Client: The target is a stress-response A/B barrel domain-containing protein from Actinomycetes: MIYHGNRFTFRPGVPREQLDQALESLRNQGRAIPSVRSFVVGRDHGGEFEWGATFVIDDLDGYWEYLVHPSHLHTDRVGLPLVDRFESFDITDDPDPEFGAKVAALHRRRFESDPELTALITGLGSYTGSGAPAPRQG

The starting nanobody is: DVQLQESGGGLVQAGGSLRLSCAASGSVDEFEIMGWWRQAPGKEREFVARILKSGSTLLADSVKGRFTISIDSAENTLALQMNRLKPEDTAVYYCFAILLDMYWGQGTQVTVSS

Structure prediction before any mutation:
């Protein structure tokens, strides 16, 4: 079982209608992607981010379905341009010590296959966590 | 530009079997996801089954143990074997395929009589 999630903060001045559309597109992912058992999309409390989404996914095969599903690609296209700071996380009871590397590899495979997506994520003010590219070296 | 064509629908008595096929204009082995949704009259579309490029399958709880999804690379088709059919399985069954975009077939009618 994988609890995949994102925390994010919108850019200043995003019209409420576009914000609401982006949030609803996240809820549509939870309804449309078969591997997603349950989901929550809402305000993020207690930390530095404003909003978040959490998706419960069975396994890494379902994770790949989630990543490449058109409803996820749609959210990326309409939502990522509105986002300034973005964090991903993956919490799992899978004991595989390679689990984190496998998740990172799935994200890298997705980014390498879609130049439009790569351009969208480079437009973020920050992108950290389990799905993020490797940090730059000083 | 992907064309999907379903076949194999029809009328069957409860307890019977049908095998649906979905032919694709491209190679079925290139899609990340292929599968089936269904829609009964007056209802929203309902997930039935999907198969990933890796071979991993997922079926809806309502059809588990009765339906099997597979890809036949030699015939270049996606198949749905439907056994122990019930009247509530009556619907139009739609094939779908995903690469970057989602593609749908036109649907095939399955009617299960009691």
């Amino acid at each position: 079982m994988i609890y995949h999630g994102n925390r994010f903060t919108f850019r200043p001045g995003v019209p409420r209608e576009q914000l609401d559309q982006a949030l609803e597109s996240l809820r549509n992912q939870g309804r449309a992607i078969p591997s997603v058992r349950s989901f929550v999309v809402g305000r993020d409390h207690g930390g530095e981010f404003e909003w978040g989404a959490t998706f419960v996914i069975d396994d890494l095969d379902g994770y790949w379905e989630y990543l490449v599903h058109p409803s996820h690609l749609h959210t990326d296209r309409v939502g990522l341009p509105l986002v300034d700071r973005f964090e991903s996380f993956d919490i799992t009871d899978d004991p595989d010590p390679e689990f984190g590397a496998k998740v990172a590899a799935l994200h890298r495979r997705r980014f390498e296959s879609d130049p439009e997506l790569t351009a969208l994520i480079t437009g973020l003010g920050s992108y950290t966590g389990s799905g993020a590219p490797a940090p730059r070296q000083g | 530009d992907v064309q999907l064509q379903e076949s194999g629908g029809g009328l069957v008595q409860a307890g019977g079997s049908l095998r649906l096929s979905c032919a694709a204009s491209g190679s079925v082995d290139e899609f990340e996801i292929m599968g089936w949704w269904r829609q009964a009259p007056g209802k929203e579309r309902e997930f039935v089954a999907r198969i990933l490029k890796s071979g991993s399958t997922l079926l809806a709880d309502s059809v588990k143990g009765r339906f099997t999804i597979s890809i036949d690379s030699a015939e270049n088709t996606l198949a749905l074997q439907m056994n122990r059919l019930k009247p509530e399985d009556t619907a139009v069954y739609y094939c779908f395929a995903i690469l970057l975009d989602m593609y749908w077939g036109q649907g095939t009618q399955v009617t299960v009589s009691s």

Consultant: All the structures and outcomes here come from computation, and none from laboratory measurement.

Client: Numbering sequentially along each chain, what comes of changing the binder's Glu30 to Asp in CDR1 and Asp101 to Asn in CDR3?

Consultant: The pair is predicted to be harmful, so the starting nanobody remains the template, the design we build on. Glu30 has no stable contact and Asp101 only grazes target Pro70. The variant cannot be placed reliably, and such sparse contacts do not explain why.

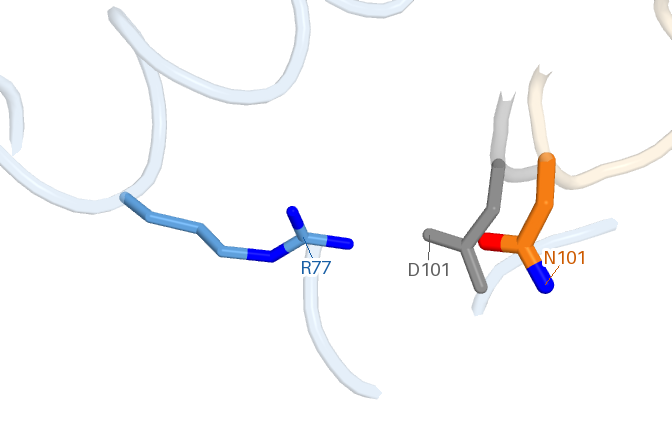
Asp101 to Asn near target Arg77, with the old side chain gray, the new one orange and target residues blue. Only one of the repeated predictions is pictured each time, with dashes for its possible hydrogen bonds; some don't hold up in repeat predictions, and the text doesn't count them.

Client: What about Arg50 to Tyr and Leu58 to Met, both in CDR2?

Consultant: The modelled interface deteriorates sharply, leaving no dependable pose. Arg50 forms a salt bridge with target Glu65 and a hydrogen bond to target Ser35, while Leu58 rests on target Pro34. Tyrosine cannot supply the positive charge, a likely cost, though methionine may contribute.

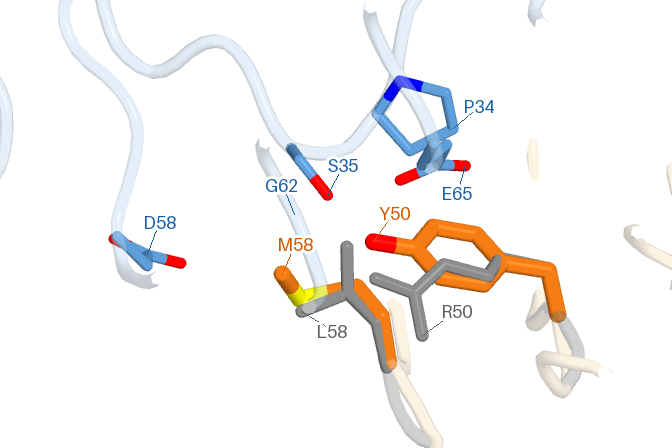
Arg50 to Tyr and Leu58 to Met, overlaid on the template's pose near target Pro34, Ser35 and Glu65.

Client: And Leu58 to Tyr, with Leu100 to Gly in CDR3?

Consultant: This design underperforms in silico, and its placement is uncertain. Leu100 only brushes target Leu73 and Asp114. A bulky ring at binder position 58 may fit against target Pro34 less well than leucine, but the two effects are not separated.

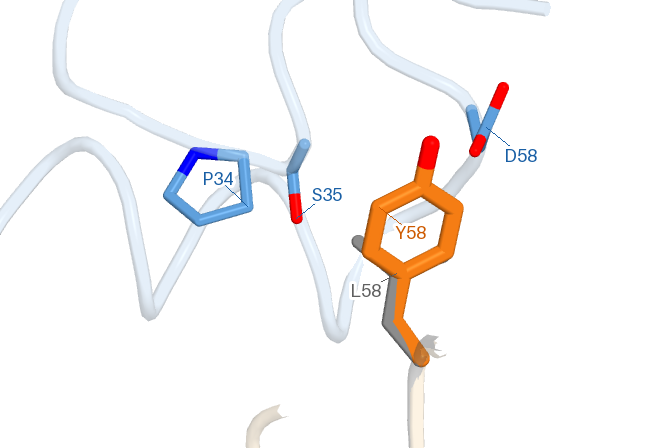
Leu58 to Tyr, overlaid on the template's pose near target Pro34, Ser35 and Asp58.

Client: How do Ser56 to Met and Leu58 to Val fare in CDR2?

Consultant: They are predicted to be very harmful, and no clear pose emerges. Ser56 hydrogen-bonds to Asp61 on a target helix, using a hydroxyl that methionine lacks. Valine, being shorter than leucine, may also struggle to reach target Pro34.

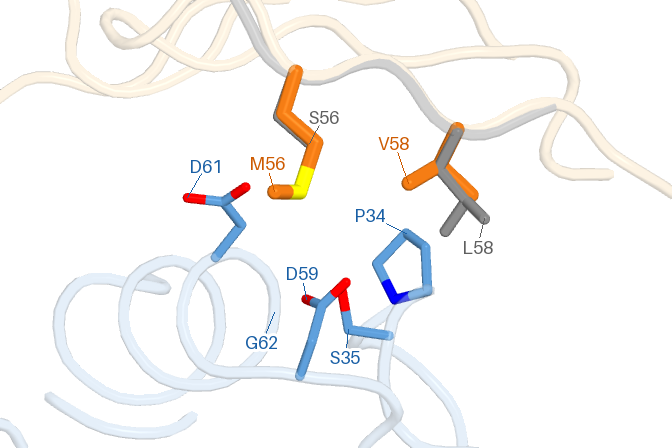
Ser56 to Met and Leu58 to Val, overlaid on the template's pose near target Pro34 and Asp61.

Client: Suppose CDR3 takes Leu100 to Gly and Met102 to Glu.

Consultant: The modelled interface improves, and this becomes the template. Gly100 gives up leucine's light contacts with target Leu73 and Asp114 and grazes target Pro70. Glu102 only skims that proline, where methionine packed against it, and binder Ile33 loses its contact with target Val68. Less packing does not explain a gain; perhaps a more flexible, less greasy loop suits this site.

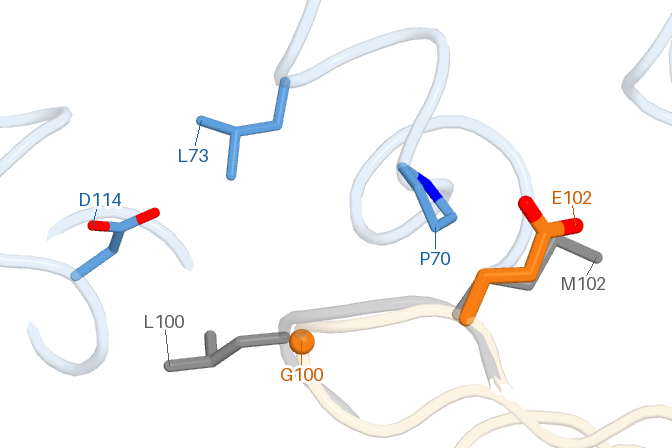
Leu100 to Gly and Met102 to Glu, with target Pro70, Leu73 and Asp114.

Client: What happens with Arg50 to Lys and Ser54 to Gly in CDR2?

Consultant: That design badly underperforms the new template in silico, with no trustworthy placement. Lysine keeps the charge but lacks arginine's broad guanidinium group, which may be needed to engage target Ser35 and Glu65 together. Ser54 hardly meets target Asp61, although glycine there could loosen the loop.

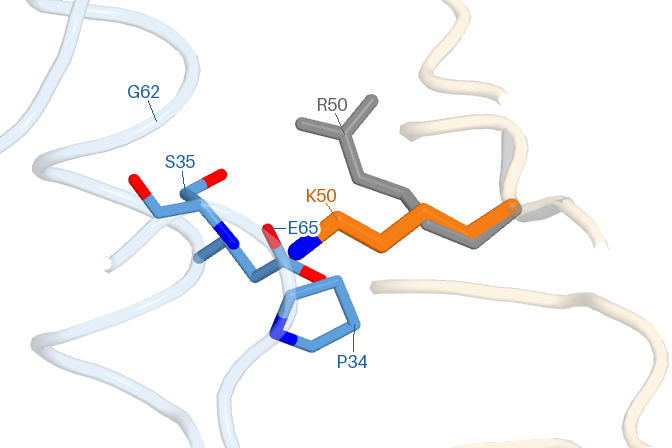
Arg50 to Lys, overlaid on the template's pose near target Ser35 and Glu65.

Client: And Arg50 to Thr with Ser56 to Asn?

Consultant: The modelled interface deteriorates severely, and the pose is unresolved. Threonine is short and neutral, so it cannot reproduce the salt bridge to target Glu65. Asparagine can form hydrogen bonds, but may need more room than serine has beside target Asp61.

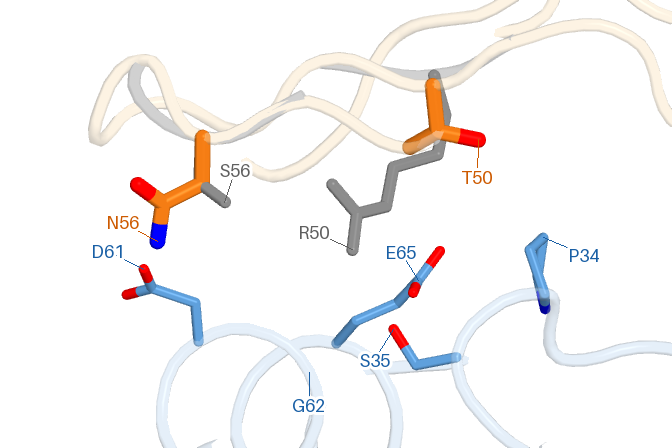
Arg50 to Thr and Ser56 to Asn, overlaid on the template's pose near target Ser35, Asp61 and Glu65.

Client: How about Gly100 to Leu and Glu102 to Phe?

Consultant: Together they are predicted to be very harmful. Both template residues lightly touch target Pro70, and the variant has no reliable pose. Leucine simply restores the starting residue, so suspicion falls more on phenylalanine, whose rigid ring may be awkward beside the proline.

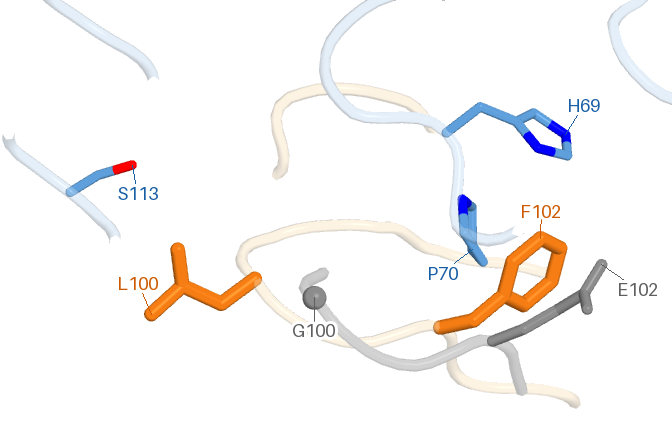
Gly100 to Leu and Glu102 to Phe, with target His69, Pro70 and Ser113.

Client: What do Leu58 to Lys in CDR2 and Leu99 to Asn in CDR3 do?

Consultant: This design outperforms the template in silico, and both replacements carry forward. Like leucine, binder Lys58 lies against target Pro34, but it also contacts target Ser35 and forms a salt bridge with target Asp58. A hydrocarbon stem with a positive tip plausibly suits these loop residues. Binder position 99 has no lasting contact before or after, though an indirect contribution is possible.

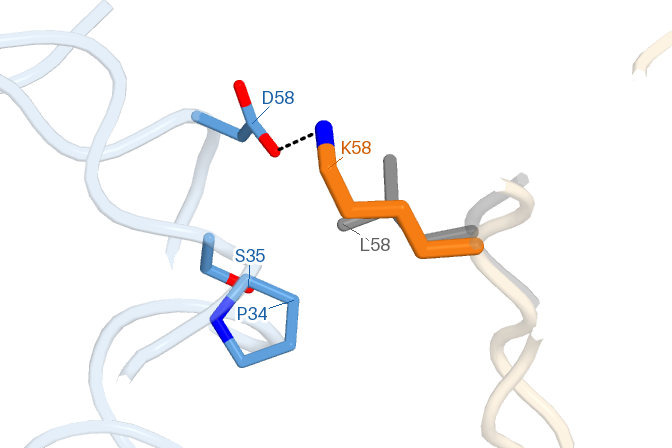
Leu58 to Lys, with target Pro34, Ser35 and Asp58.

Client: What of Asp29 to Ser in CDR1 and Ile98 to Val in CDR3?

Consultant: The pair is predicted to be helpful and joins the template. Neither residue at binder position 29 holds a target contact, and Val98 sits against target Pro70 as isoleucine did. Elsewhere, binder Ile33 gains packing against target His69. The smaller valine may let the surfaces settle together, but removing the charge at 29 could also matter.

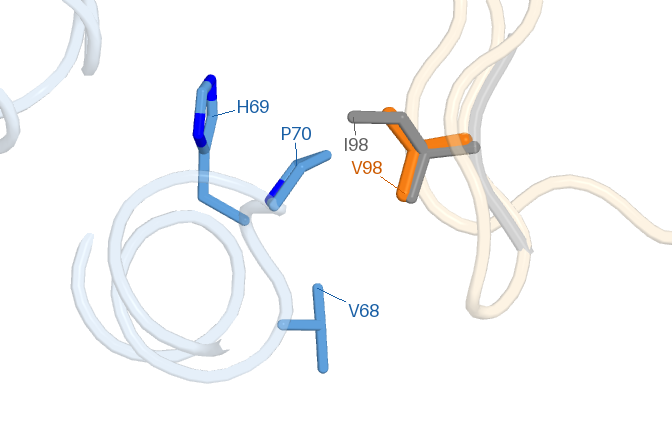
Ile98 to Val, with target Val68, His69 and Pro70.

Client: And Ser54 to Lys with Ser56 to Leu?

Consultant: The modelled interface deteriorates greatly. In this template Ser56 nestles against target Asp61, and Ser54 just brushes it. The new contacts cannot be read with confidence, but larger side chains may crowd that aspartate, and leucine offers its charge no polar partner.

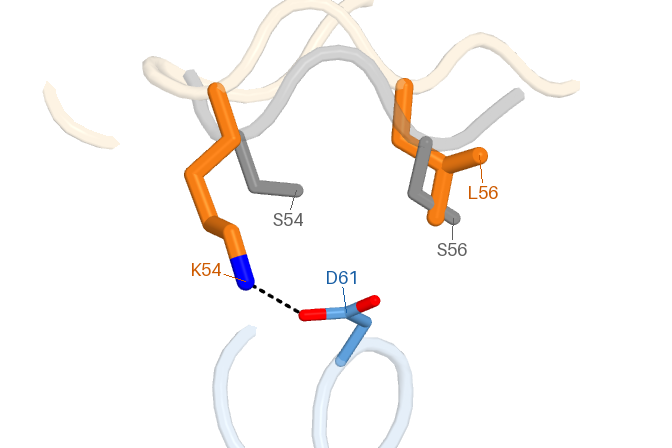
Ser54 to Lys and Ser56 to Leu, with target Asp61.

Client: How does Leu52 to Tyr in CDR2 do alongside Val98 to Ile?

Consultant: It underperforms by a wide margin in silico, without a settled pose. Leu52 fits against Asp61 and Glu65 on the target helix, where tyrosine may be too large. Binder Ile98 is accommodated beside target Pro70 in earlier templates, making tyrosine the likelier cause.

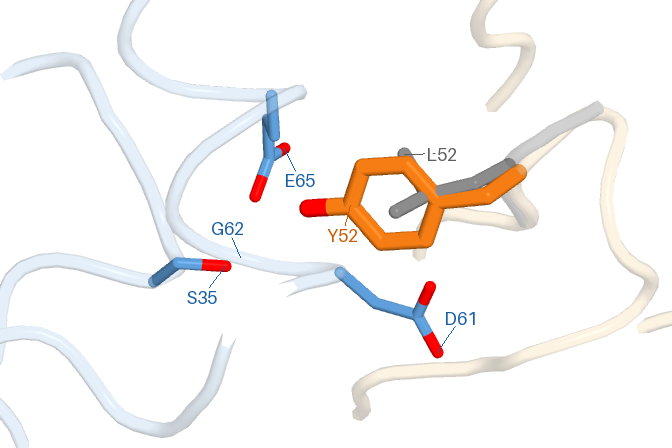
Leu52 to Tyr, overlaid on the template's pose near target Asp61, Gly62 and Glu65.

Client: In CDR1, what about Glu32 to Leu and Ile33 to Val?

Consultant: These are predicted to be strongly harmful, leaving the placement in doubt. On the target, Glu32 hydrogen-bonds to Trp64, leans on Trp64 and Val68, and forms a salt bridge with Arg109. Leucine can make neither polar interaction. Shortening Ile33 may also thin its packing against target Glu65, Val68 and His69.

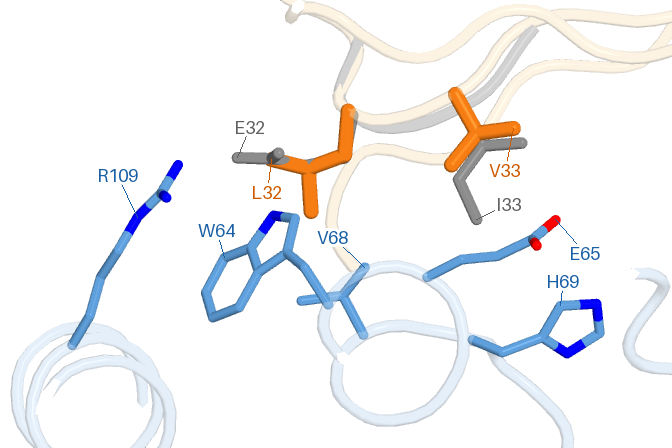
Glu32 to Leu and Ile33 to Val, overlaid on the template's pose near target Trp64, Val68, His69 and Arg109.

Client: And Arg50 to Phe with Val98 to Ile?

Consultant: The modelled interface deteriorates steeply, with no credible pose. Here Arg50 lies against target Pro34 as well as engaging target Ser35 and Glu65. Phenylalanine offers bulk without the hydrogen bond or charge, which probably matters more than isoleucine's extra carbon beside target Pro70.

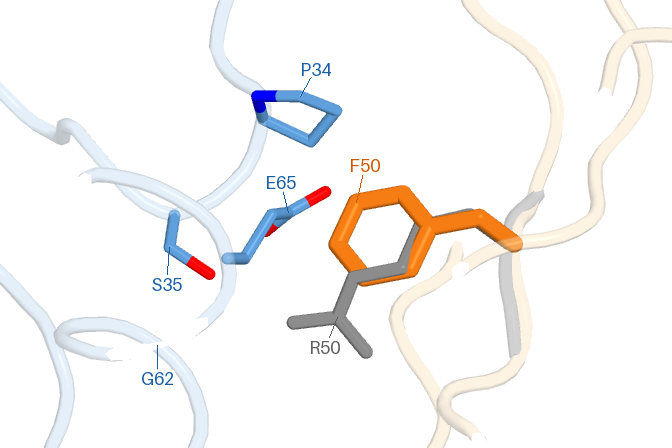
Arg50 to Phe, overlaid on the template's pose near target Pro34, Ser35 and Glu65.

Client: What follows from Arg50 to Ile and Lys58 to Asn?

Consultant: The design underperforms heavily in silico and cannot be positioned with confidence. These replacements remove the positive charges paired with target Glu65 and Asp58, so CDR2 presumably no longer complements this acidic surface.

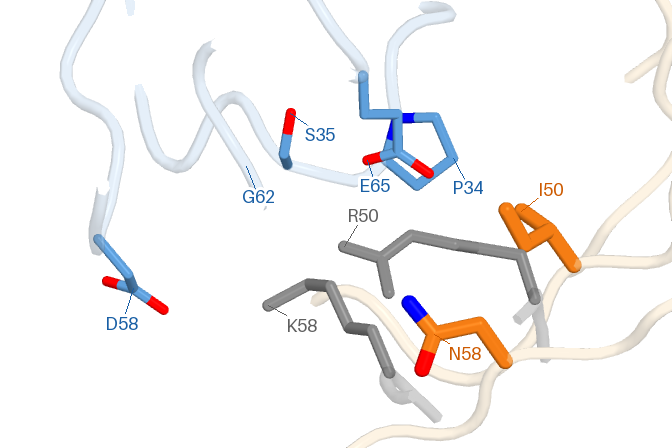
Arg50 to Ile and Lys58 to Asn, with target Pro34, Ser35, Asp58 and Glu65.

Client: How about Val98 to Asp and Glu102 to Trp?

Consultant: That combination is predicted to be highly harmful. Both template residues now press against target Pro70, while the variant's contacts are uncertain. Aspartate would put a charge where valine meets the nonpolar ring, and tryptophan may be too bulky, as suspected for phenylalanine at that position.

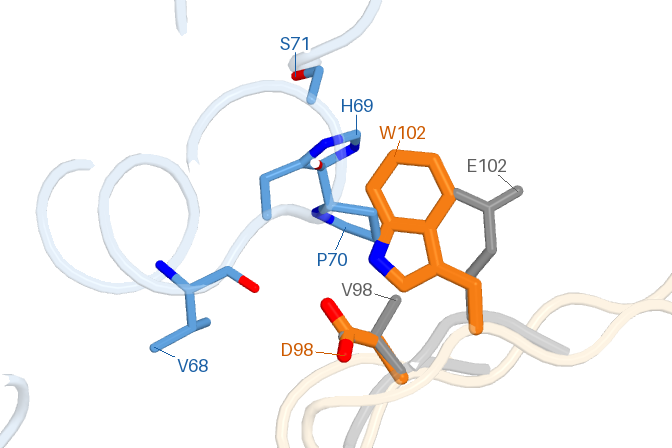
Val98 to Asp and Glu102 to Trp, overlaid on the template's pose near target His69, Pro70 and Ser71.

Client: What about Ile33 to Phe, with Phe96 to Asp in CDR3?

Consultant: The modelled interface deteriorates. Phe33 meets target Glu65, Val68 and His69 just as isoleucine does, while Asp96 loses phenylalanine's faint contact with target His69. So small a difference explains little; the larger ring may fit less neatly, or aspartate may unsettle the base of CDR3.

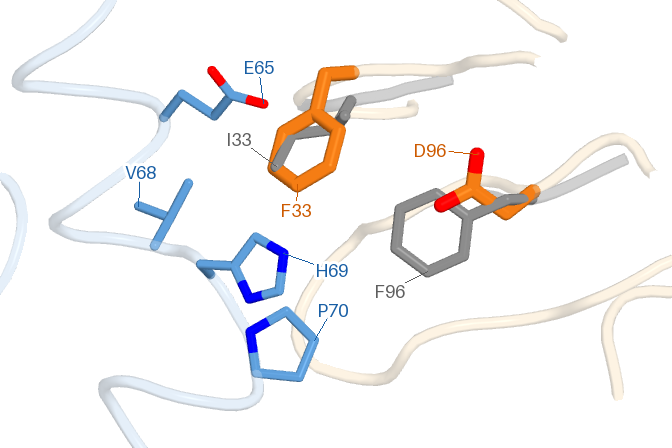
Ile33 to Phe and Phe96 to Asp, with target Glu65, Val68, His69 and Pro70.

Client: And Glu32 to Arg with Ser54 to Ala?

Consultant: In silico this design underperforms drastically, and no firm pose results. Arginine puts a positive charge where glutamate pairs with target Arg109, probably turning attraction into repulsion, and it cannot accept a hydrogen bond from target Trp64. Ser54 only skims target Asp61, so alanine seems the lesser suspect, though its effect is not isolated.

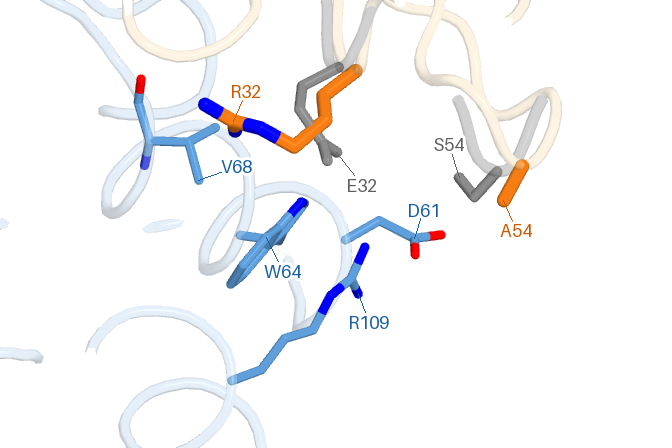
Glu32 to Arg and Ser54 to Ala, overlaid on the template's pose near target Asp61, Trp64 and Arg109.

Client: Which design comes out best overall?

Consultant: The one carrying Asp29 to Ser, Leu58 to Lys, Ile98 to Val, Leu99 to Asn, Leu100 to Gly and Met102 to Glu. It far outperforms the starting nanobody in silico, and its interface is predicted with confidence. Its sequence is: DVQLQESGGGLVQAGGSLRLSCAASGSVSEFEIMGWWRQAPGKEREFVARILKSGSTKLADSVKGRFTISIDSAENTLALQMNRLKPEDTAVYYCFAVNGDEYWGQGTQVTVSS

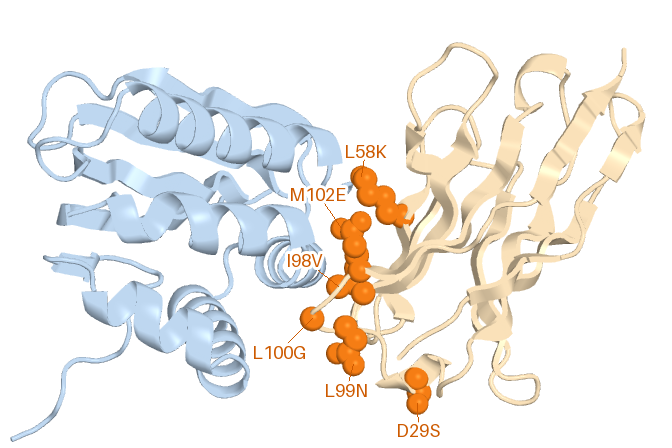
The final complex, with the target pale blue, the binder pale orange and side chains that differ from the start as orange spheres.

Client: So what does this target want from a binder?

Consultant: The predictions favor matched charges around compact packing. Binder Glu32 pairs with target Arg109 and Trp64, binder Arg50 spans target Ser35 and Glu65, and binder Lys58 lies along target Pro34 and reaches target Asp58. Among the nonpolar contacts, they favor moderate aliphatic side chains: binder Ile33 and Leu52 against the target helix around Glu65, and binder Val98 against target Pro70. The binder's framework Phe47 also rests on target Pro34, but is never varied.

They also favor keeping the binder's small serines at 54 and 56 beside target Asp61, along with Gly100 and Glu102 in CDR3. They disfavor designs that replace binder Arg50, even with lysine, remove the negative charge at 32, enlarge 56, put aspartate at 96 or 98, or bring aromatic rings to 33, 52 or 102. Since every design changes two residues at once, each preference for a single position remains an inference.